Target, a cytosolic fatty-acid binding protein from Papilionidae: MAFYGKVFAVEKDENYEAFVKSMGIPEDKQKNLLEYKPTQKIAKNGDEYTVTVGTKNGERVYNFKSGIEFASTIRDQPAKITVTVDGNKMTQVVKFDIGLTLTLKKEYTDDTLTEEISHNGWDGVARRFYKAQ

Starting nanobody (VHH): EVQLVESGGGLVQAGGSLRLFCAASGFTLGGMLVAWLRQAPGKRREWVALIKYDGIIEYADSVKDRFTISRDNAKNTVSLQMNSLKPEDTAIYFCARYVIFYGWLWGQGTQVTVSS

Predicted starting complex, target first:
Amino acid sequence: MAFYGKVFAVEKDENYEAFVKSMGIPEDKQKNLLEYKPTQKIAKNGDEYTVTVGTKNGERVYNFKSGIEFASTIRDQPAKITVTVDGNKMTQVVKFDIGLTLTLKKEYTDDTLTEEISHNGWDGVARRFYKAQ
Amino acid sequence: EVQLVESGGGLVQAGGSLRLFCAASGFTLGGMLVAWLRQAPGKRREWVALIKYDGIIEYADSVKDRFTISRDNAKNTVSLQMNSLKPEDTAIYFCARYVIFYGWLWGQGTQVTVSS
Repeated sequence: MAFYGKVFAVEKDENYEAFVKSMGIPEDKQKNLLEYKPTQKIAKNGDEYTVTVGTKNGERVYNFKSGIEFASTIRDQPAKITVTVDGNKMTQVVKFDIGLTLTLKKEYTDDTLTEEISHNGWDGVARRFYKAQ
Repeated sequence: EVQLVESGGGLVQAGGSLRLFCAASGFTLGGMLVAWLRQAPGKRREWVALIKYDGIIEYADSVKDRFTISRDNAKNTVSLQMNSLKPEDTAIYFCARYVIFYGWLWGQGTQVTVSS
């Protein structure tokens, strides 16, 4: 599929500020999360996937097999992550050790990525729209 | 301003009961990790009871079956029902909430004194 290996960058958001507020982040610290605009790249080699997340301050790389949970640390918070791949659609479930579960539903085209964000402490949904660079 | 305010502490005889309340202002307690901790004189602060984001409740072994944590989302409060109190339960009790990526936020504490 043509989206593998491309670098996607955030172009616009819907309801993202409400998502950040729903995380219980104090108002004086929300700016850092609101300004977070990563790039994403996903590569496939057989049944193994490699995700590269790019920020101003560096890259984060992780590997997974579809449907197989792995341990991770996100901003120093321990988490367990499962990514399920179904063609051009991917569902990422992030379970933090505090009982918070984030769900990211991703849909790729050749040159776009749409990411739908929800969690178990909030009844809303946010979206991030990425474009291939 | 974001605040947690504890109330309901006091002096009680051994075997008695108290109910502590924690009220939040400036944020919602629903869908958050909230906890009660305590600090006895000369000792480190220890956790007592917590409610996780997913609603799972955990208790320290020393208070299990005697203490009950609950959350009232309509009142934006968390409470701690303390039954069968013992002198070793004497402590300052703190309400706390966990802010993902930023750590714990604490209230000022409320004193519980259990006399023999």

The site included the target's helix and loop residues from S22 to N32, a patch around I74, R75 and Q77, the F96 to L100 turn, and the N120 to D123 loop. Binding was never measured, and every structure and outcome here came from a prediction. All mutations were in the binder, and numbering is sequential along each chain.

## Round 1: D54E

D54 in CDR2 rested against target G99. Lengthening it to glutamate was predicted to weaken binding. E54 only grazed target N120, and binder Y53 lost its backbone hydrogen bond to target I98, suggesting that the longer side chain unsettled CDR2.

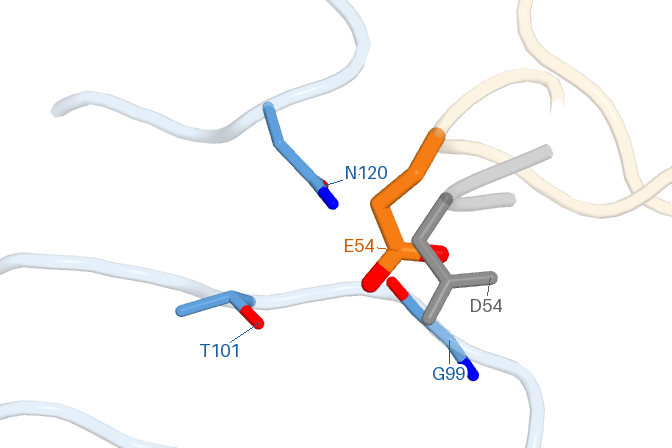
D54E near target G99, T101 and N120, with the old side chain gray, the new one orange and target residues blue. The close-ups each come from a single predicted structure, whose polar contacts are dashed; a bond that most other predictions lack is treated as absent in the text.

## Round 2: R97Y+Y98W

In CDR3, R97 hydrogen-bonded to the backbone of target G24, while Y98 bonded to target Q77 and touched I98. The pair ranked lower. Both hydrogen bonds survived, but binder I100 lost contact with target I98, perhaps displaced by the bulky rings.

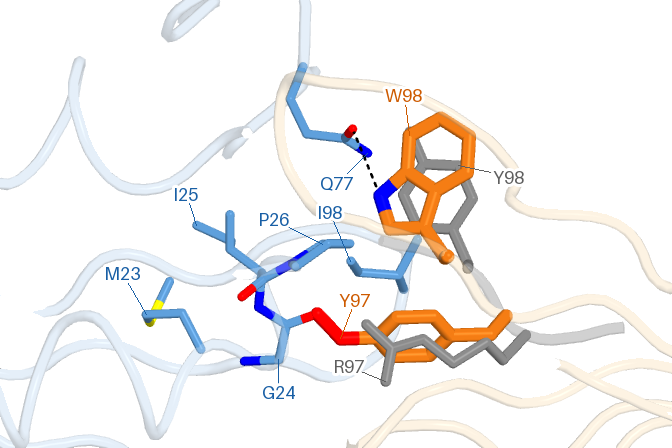
R97Y+Y98W with target G24, Q77 and I98.

## Round 3: Y102F

Y102 in CDR3 lay against target I25 and K29 and hydrogen-bonded to the K29 backbone. Removing its hydroxyl left the ranking about the same. F102 kept the packing without the bond, so the hydroxyl probably added little. The starting design remained the parent.

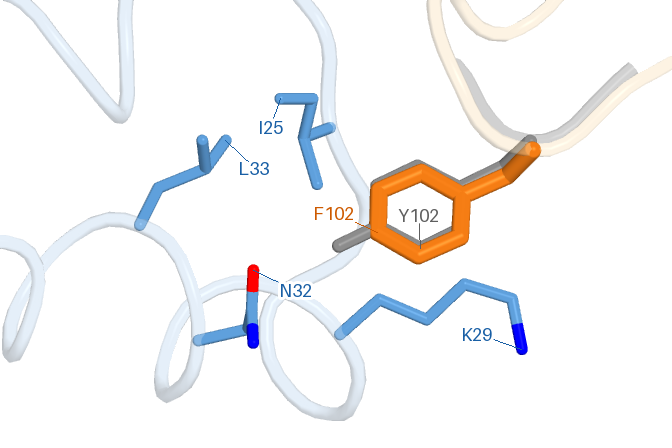
Y102F beside target I25, K29 and N32.

## Round 4: G31R+D54N

G31 in CDR1 hardly reached target G121, and D54 sat on target G99. This combination was a better predicted binder and became the parent.

R31 formed a salt bridge with target D123, bonded to the N120 backbone and leaned on G121. N54 gained a backbone-to-backbone hydrogen bond with target G99. Either new anchor could have helped, and this round did not separate them.

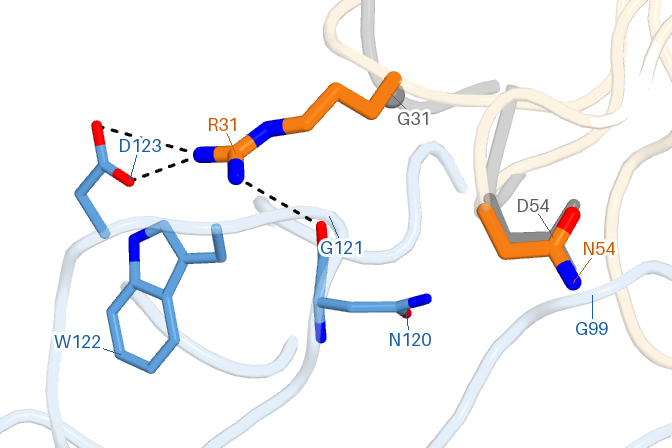
G31R+D54N with target G99, N120, G121 and D123.

## Round 5: R97N+Y102L

R97 held the backbone of target G24, and Y102 covered target I25 and K29. The variant ranked far lower. N97 made no lasting contact, while L102 met target P26 and K29 but lost I25 and the backbone bond. Both replacements were probably too short to reach the original partners.

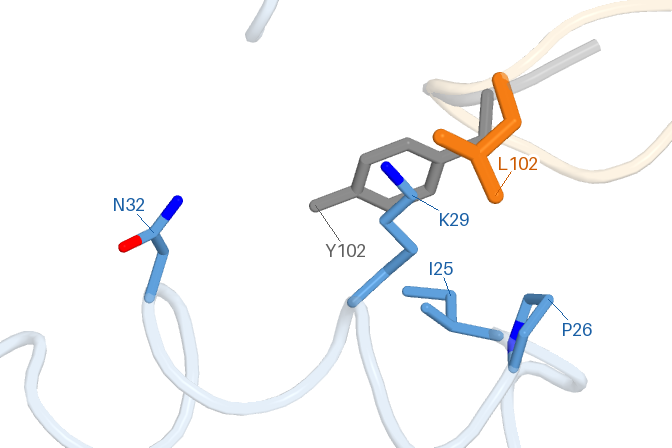
Y102L among target I25, P26, K29 and N32.

## Round 6: I100L+F101Y

In CDR3, I100 nestled among target M23, Q77, F96, I98 and L100, while F101 contacted target I74, R75, Q77 and F96. Together, the mutations were predicted to weaken binding greatly.

The new leucine lost target I98 and L100, and the tyrosine lost target Q77 and F96. This largely hydrophobic surface apparently demanded a precise shape, even from chemically similar residues.

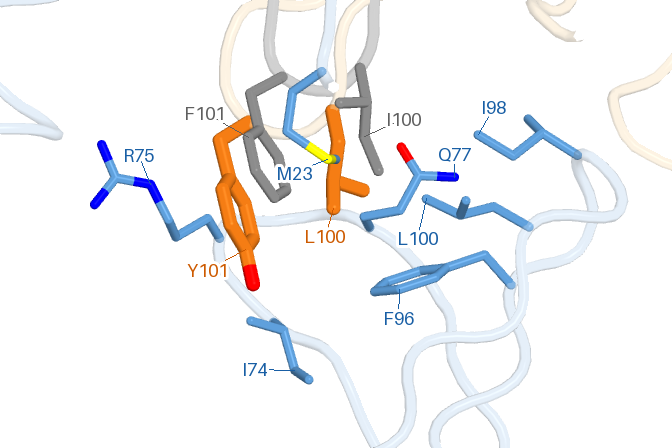
I100L+F101Y against target I74, R75, Q77, F96 and I98.

## Round 7: Y102F

In the current parent, Y102 still touched target I25 and bonded to the K29 backbone. Phenylalanine again made little difference by the score and was not kept. It preserved both packing contacts, reinforcing the idea that the ring did most of the work.

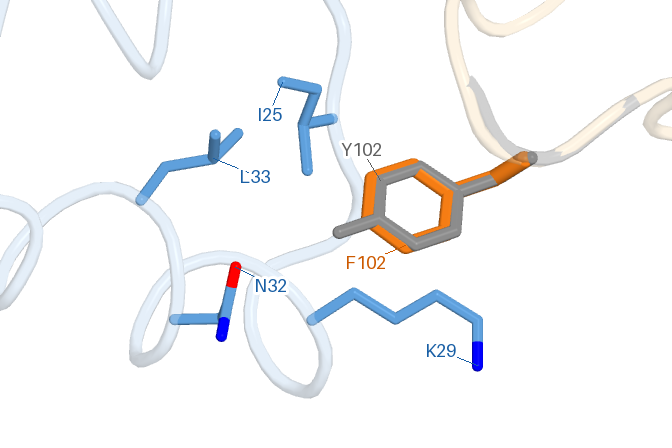
Y102F with target I25, K29 and N32.

## Round 8: R97K+F101G

R97 bonded to target G24, and F101 spanned target I74, R75, Q77 and F96. The result was a poorer predicted binder. K97 retained the hydrogen bond, but G101 merely brushed target R75, making the missing ring the likelier cause.

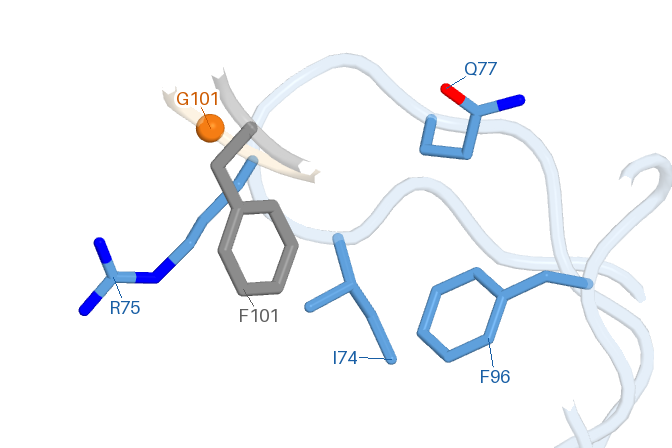
F101G facing target I74, R75, Q77 and F96.

## Round 9: R31S

R31 engaged target N120, G121 and D123. Serine ranked about level with the parent, which stayed in place. S31 only skimmed target N120 and G121, so the salt bridge appeared dispensable. That pointed to D54N as the more important mutation in round 4.

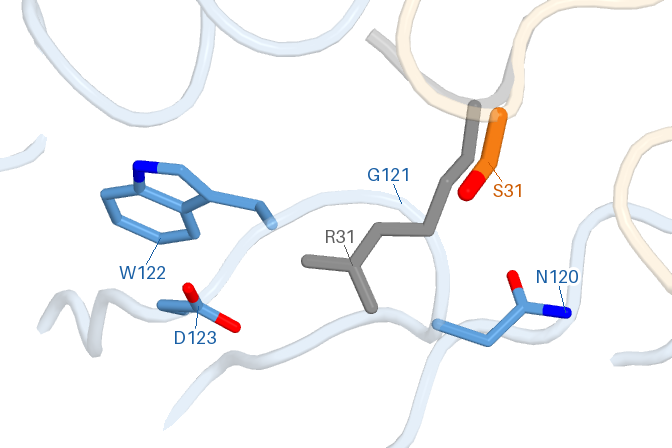
R31S beside the target's N120 to D123 loop.

## Round 10: Y53I+Y102E

Y53 in CDR2 lay across target I98, G99 and L100, and Y102 across target I25 and K29. The pair was inferior by the score. I53 kept its partners and its backbone bond, whereas E102 retained only target K29. A carboxylate probably suited the greasy I25 poorly, though losing the ring at 53 may also have mattered.

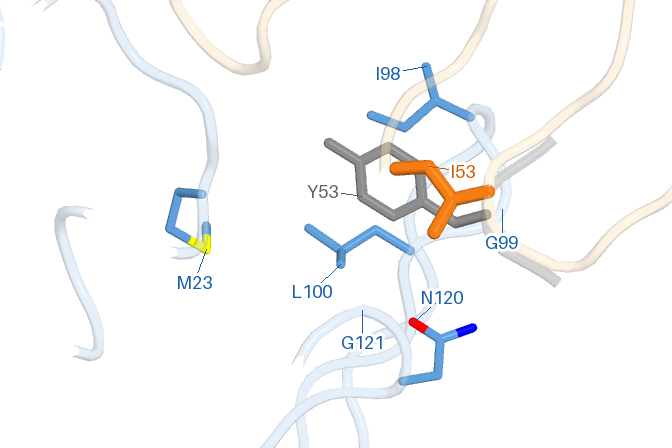
Y53I near target I98, G99 and L100.

## Round 11: R31H+F101I

R31 reached target N120, G121 and D123, while F101 occupied the patch around target F96. This variant was a far poorer predicted binder. H31 touched only target G121, and I101 only target R75. Since serine had been tolerated at 31, losing the aromatic packing at 101 was the more plausible explanation.

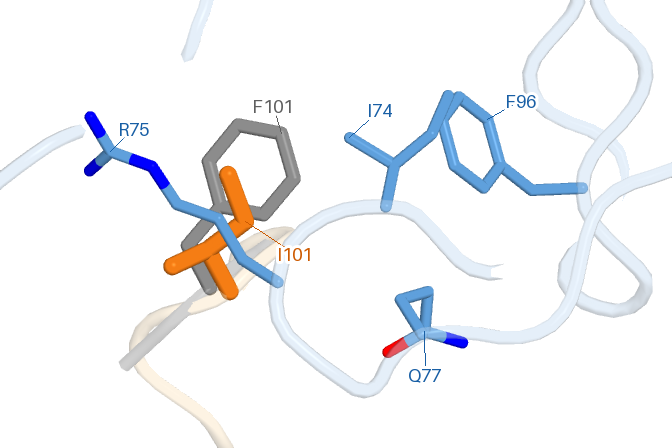
F101I with target I74, R75, Q77 and F96.

## Round 12: K52S+L105Y

K52 in CDR2 bonded to the backbone of target D97 and touched I98, while L105 in CDR3 scarcely met target P26. Predicted binding was essentially unchanged, and the parent was retained.

Y105 settled onto target P26, but S52 made almost no contact, and binder Y53 and Y102 lost their hydrogen bonds. Gains and losses may have cancelled.

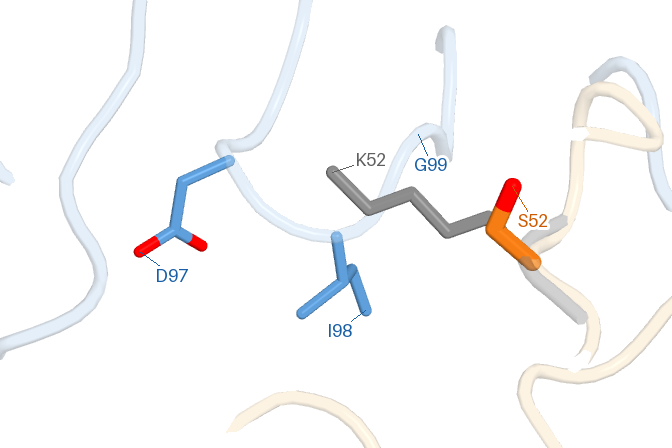
K52S next to target D97, I98 and G99.

## Round 13: L33F+L105F

L33 in CDR1 contacted target I98, and L105 sat at the fringe of target P26. The two phenylalanines were predicted to strengthen binding and were carried forward.

F33 stayed on target I98, and F105 packed against target P26, while a few neighboring contacts shifted. Aromatic faces often pack well on proline and aliphatic side chains, so either ring could have contributed.

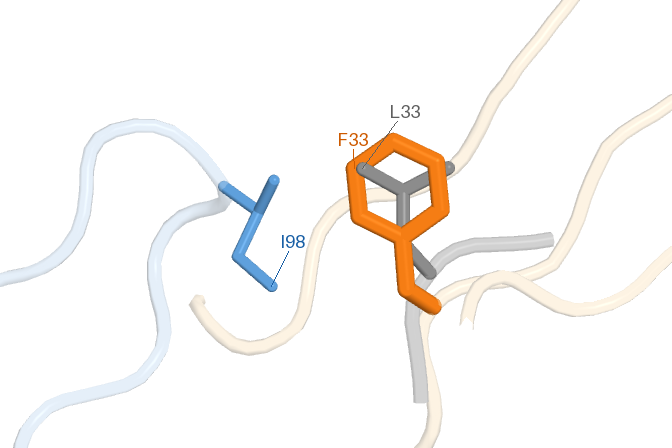
L33F against target I98.

## Round 14: T28P

T28 in CDR1 had no persistent contact with the target. Proline ranked about the same and was not adopted. It also stayed off the target, and a new contact between binder F27 and target G24 apparently counted for little.

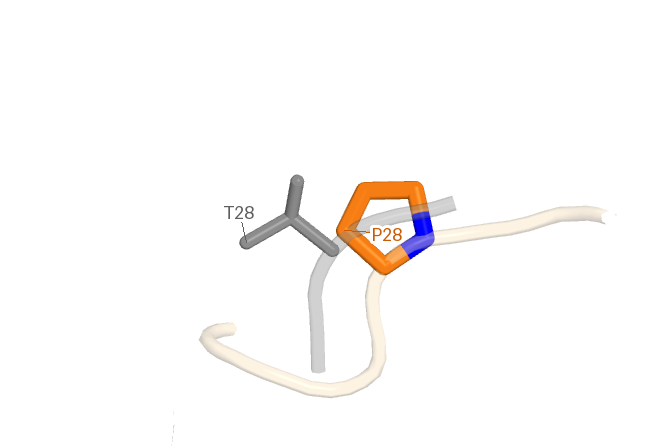
T28P, with no target residue close enough to draw.

## Round 15: L29F

L29 in CDR1 likewise lacked a regular partner on the target. Phenylalanine was superior by the score, and this variant became the parent. F29 made no steady contact either, although binder R31 now touched target W122. The ring may have adjusted CDR1 from within, but the contacts did not clearly explain the gain.

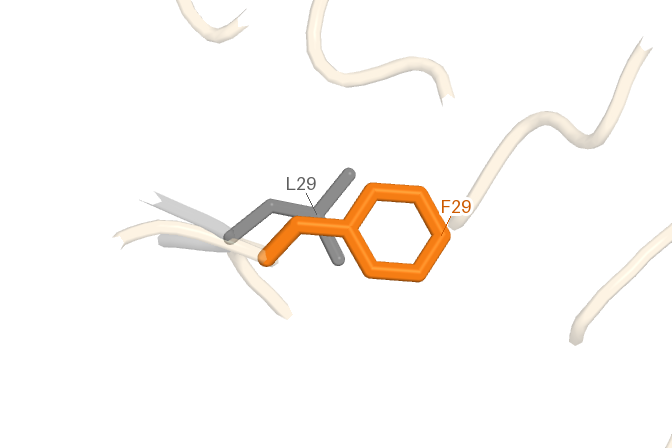
L29F, with no target residue within drawing range.

## Round 16: Y53L

Y53 covered target I98, G99 and L100 and shared a backbone hydrogen bond with I98. Leucine ranked lower. It kept those contacts, but binder R31 lost its hold on target N120 and W122. Tyrosine may have supported the neighboring CDR1 or covered the turn more fully, which would also fit round 10.

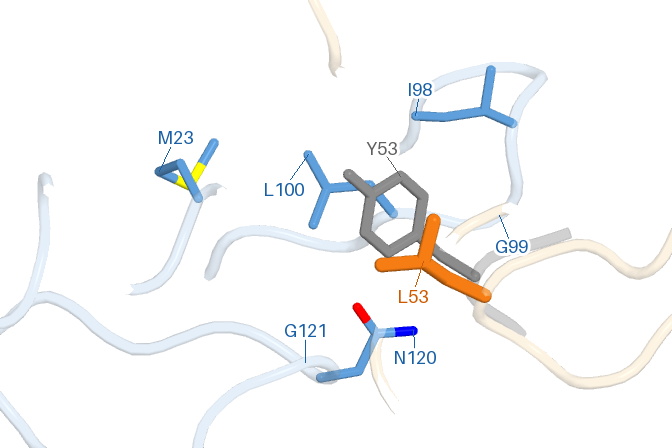
Y53L with target I98, G99, L100 and N120.

## What the predictions favored

The best design came from round 15 and carried L29F+G31R+L33F+D54N+L105F. It ranked far higher than the start, with a confidently predicted interface.

Final sequence: EVQLVESGGGLVQAGGSLRLFCAASGFTFGRMFVAWLRQAPGKRREWVALIKYNGIIEYADSVKDRFTISRDNAKNTVSLQMNSLKPEDTAIYFCARYVIFYGWFWGQGTQVTVSS

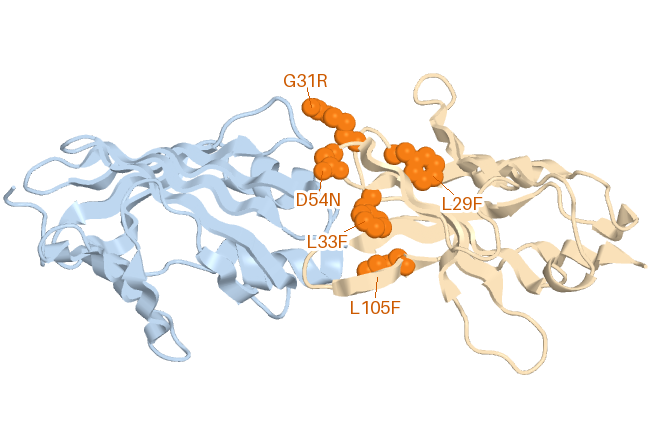
The final complex, with the target pale blue, the binder pale orange and side chains changed from the start as orange spheres.

The predictions favored a closely fitted hydrophobic center, with binder I100 and F101 against the surface around target Q77 and F96. Around it, they preferred tyrosine at 53 and asparagine at 54 along target I98 and G99, a long hydrogen-bond donor such as R97 for the target G24 backbone, and either tyrosine or phenylalanine at 102. Phenylalanines helped at 33 and 105 as a pair, and at 29 apparently indirectly. The R31 salt bridge and Y102 hydroxyl looked optional.

The changes to avoid were glutamate at 54, non-aromatic residues at 53, 101 or 102, a short side chain at 97, and the pairs R97Y+Y98W and I100L+F101Y. Of those warnings, only D54E and Y53L rested on single mutations.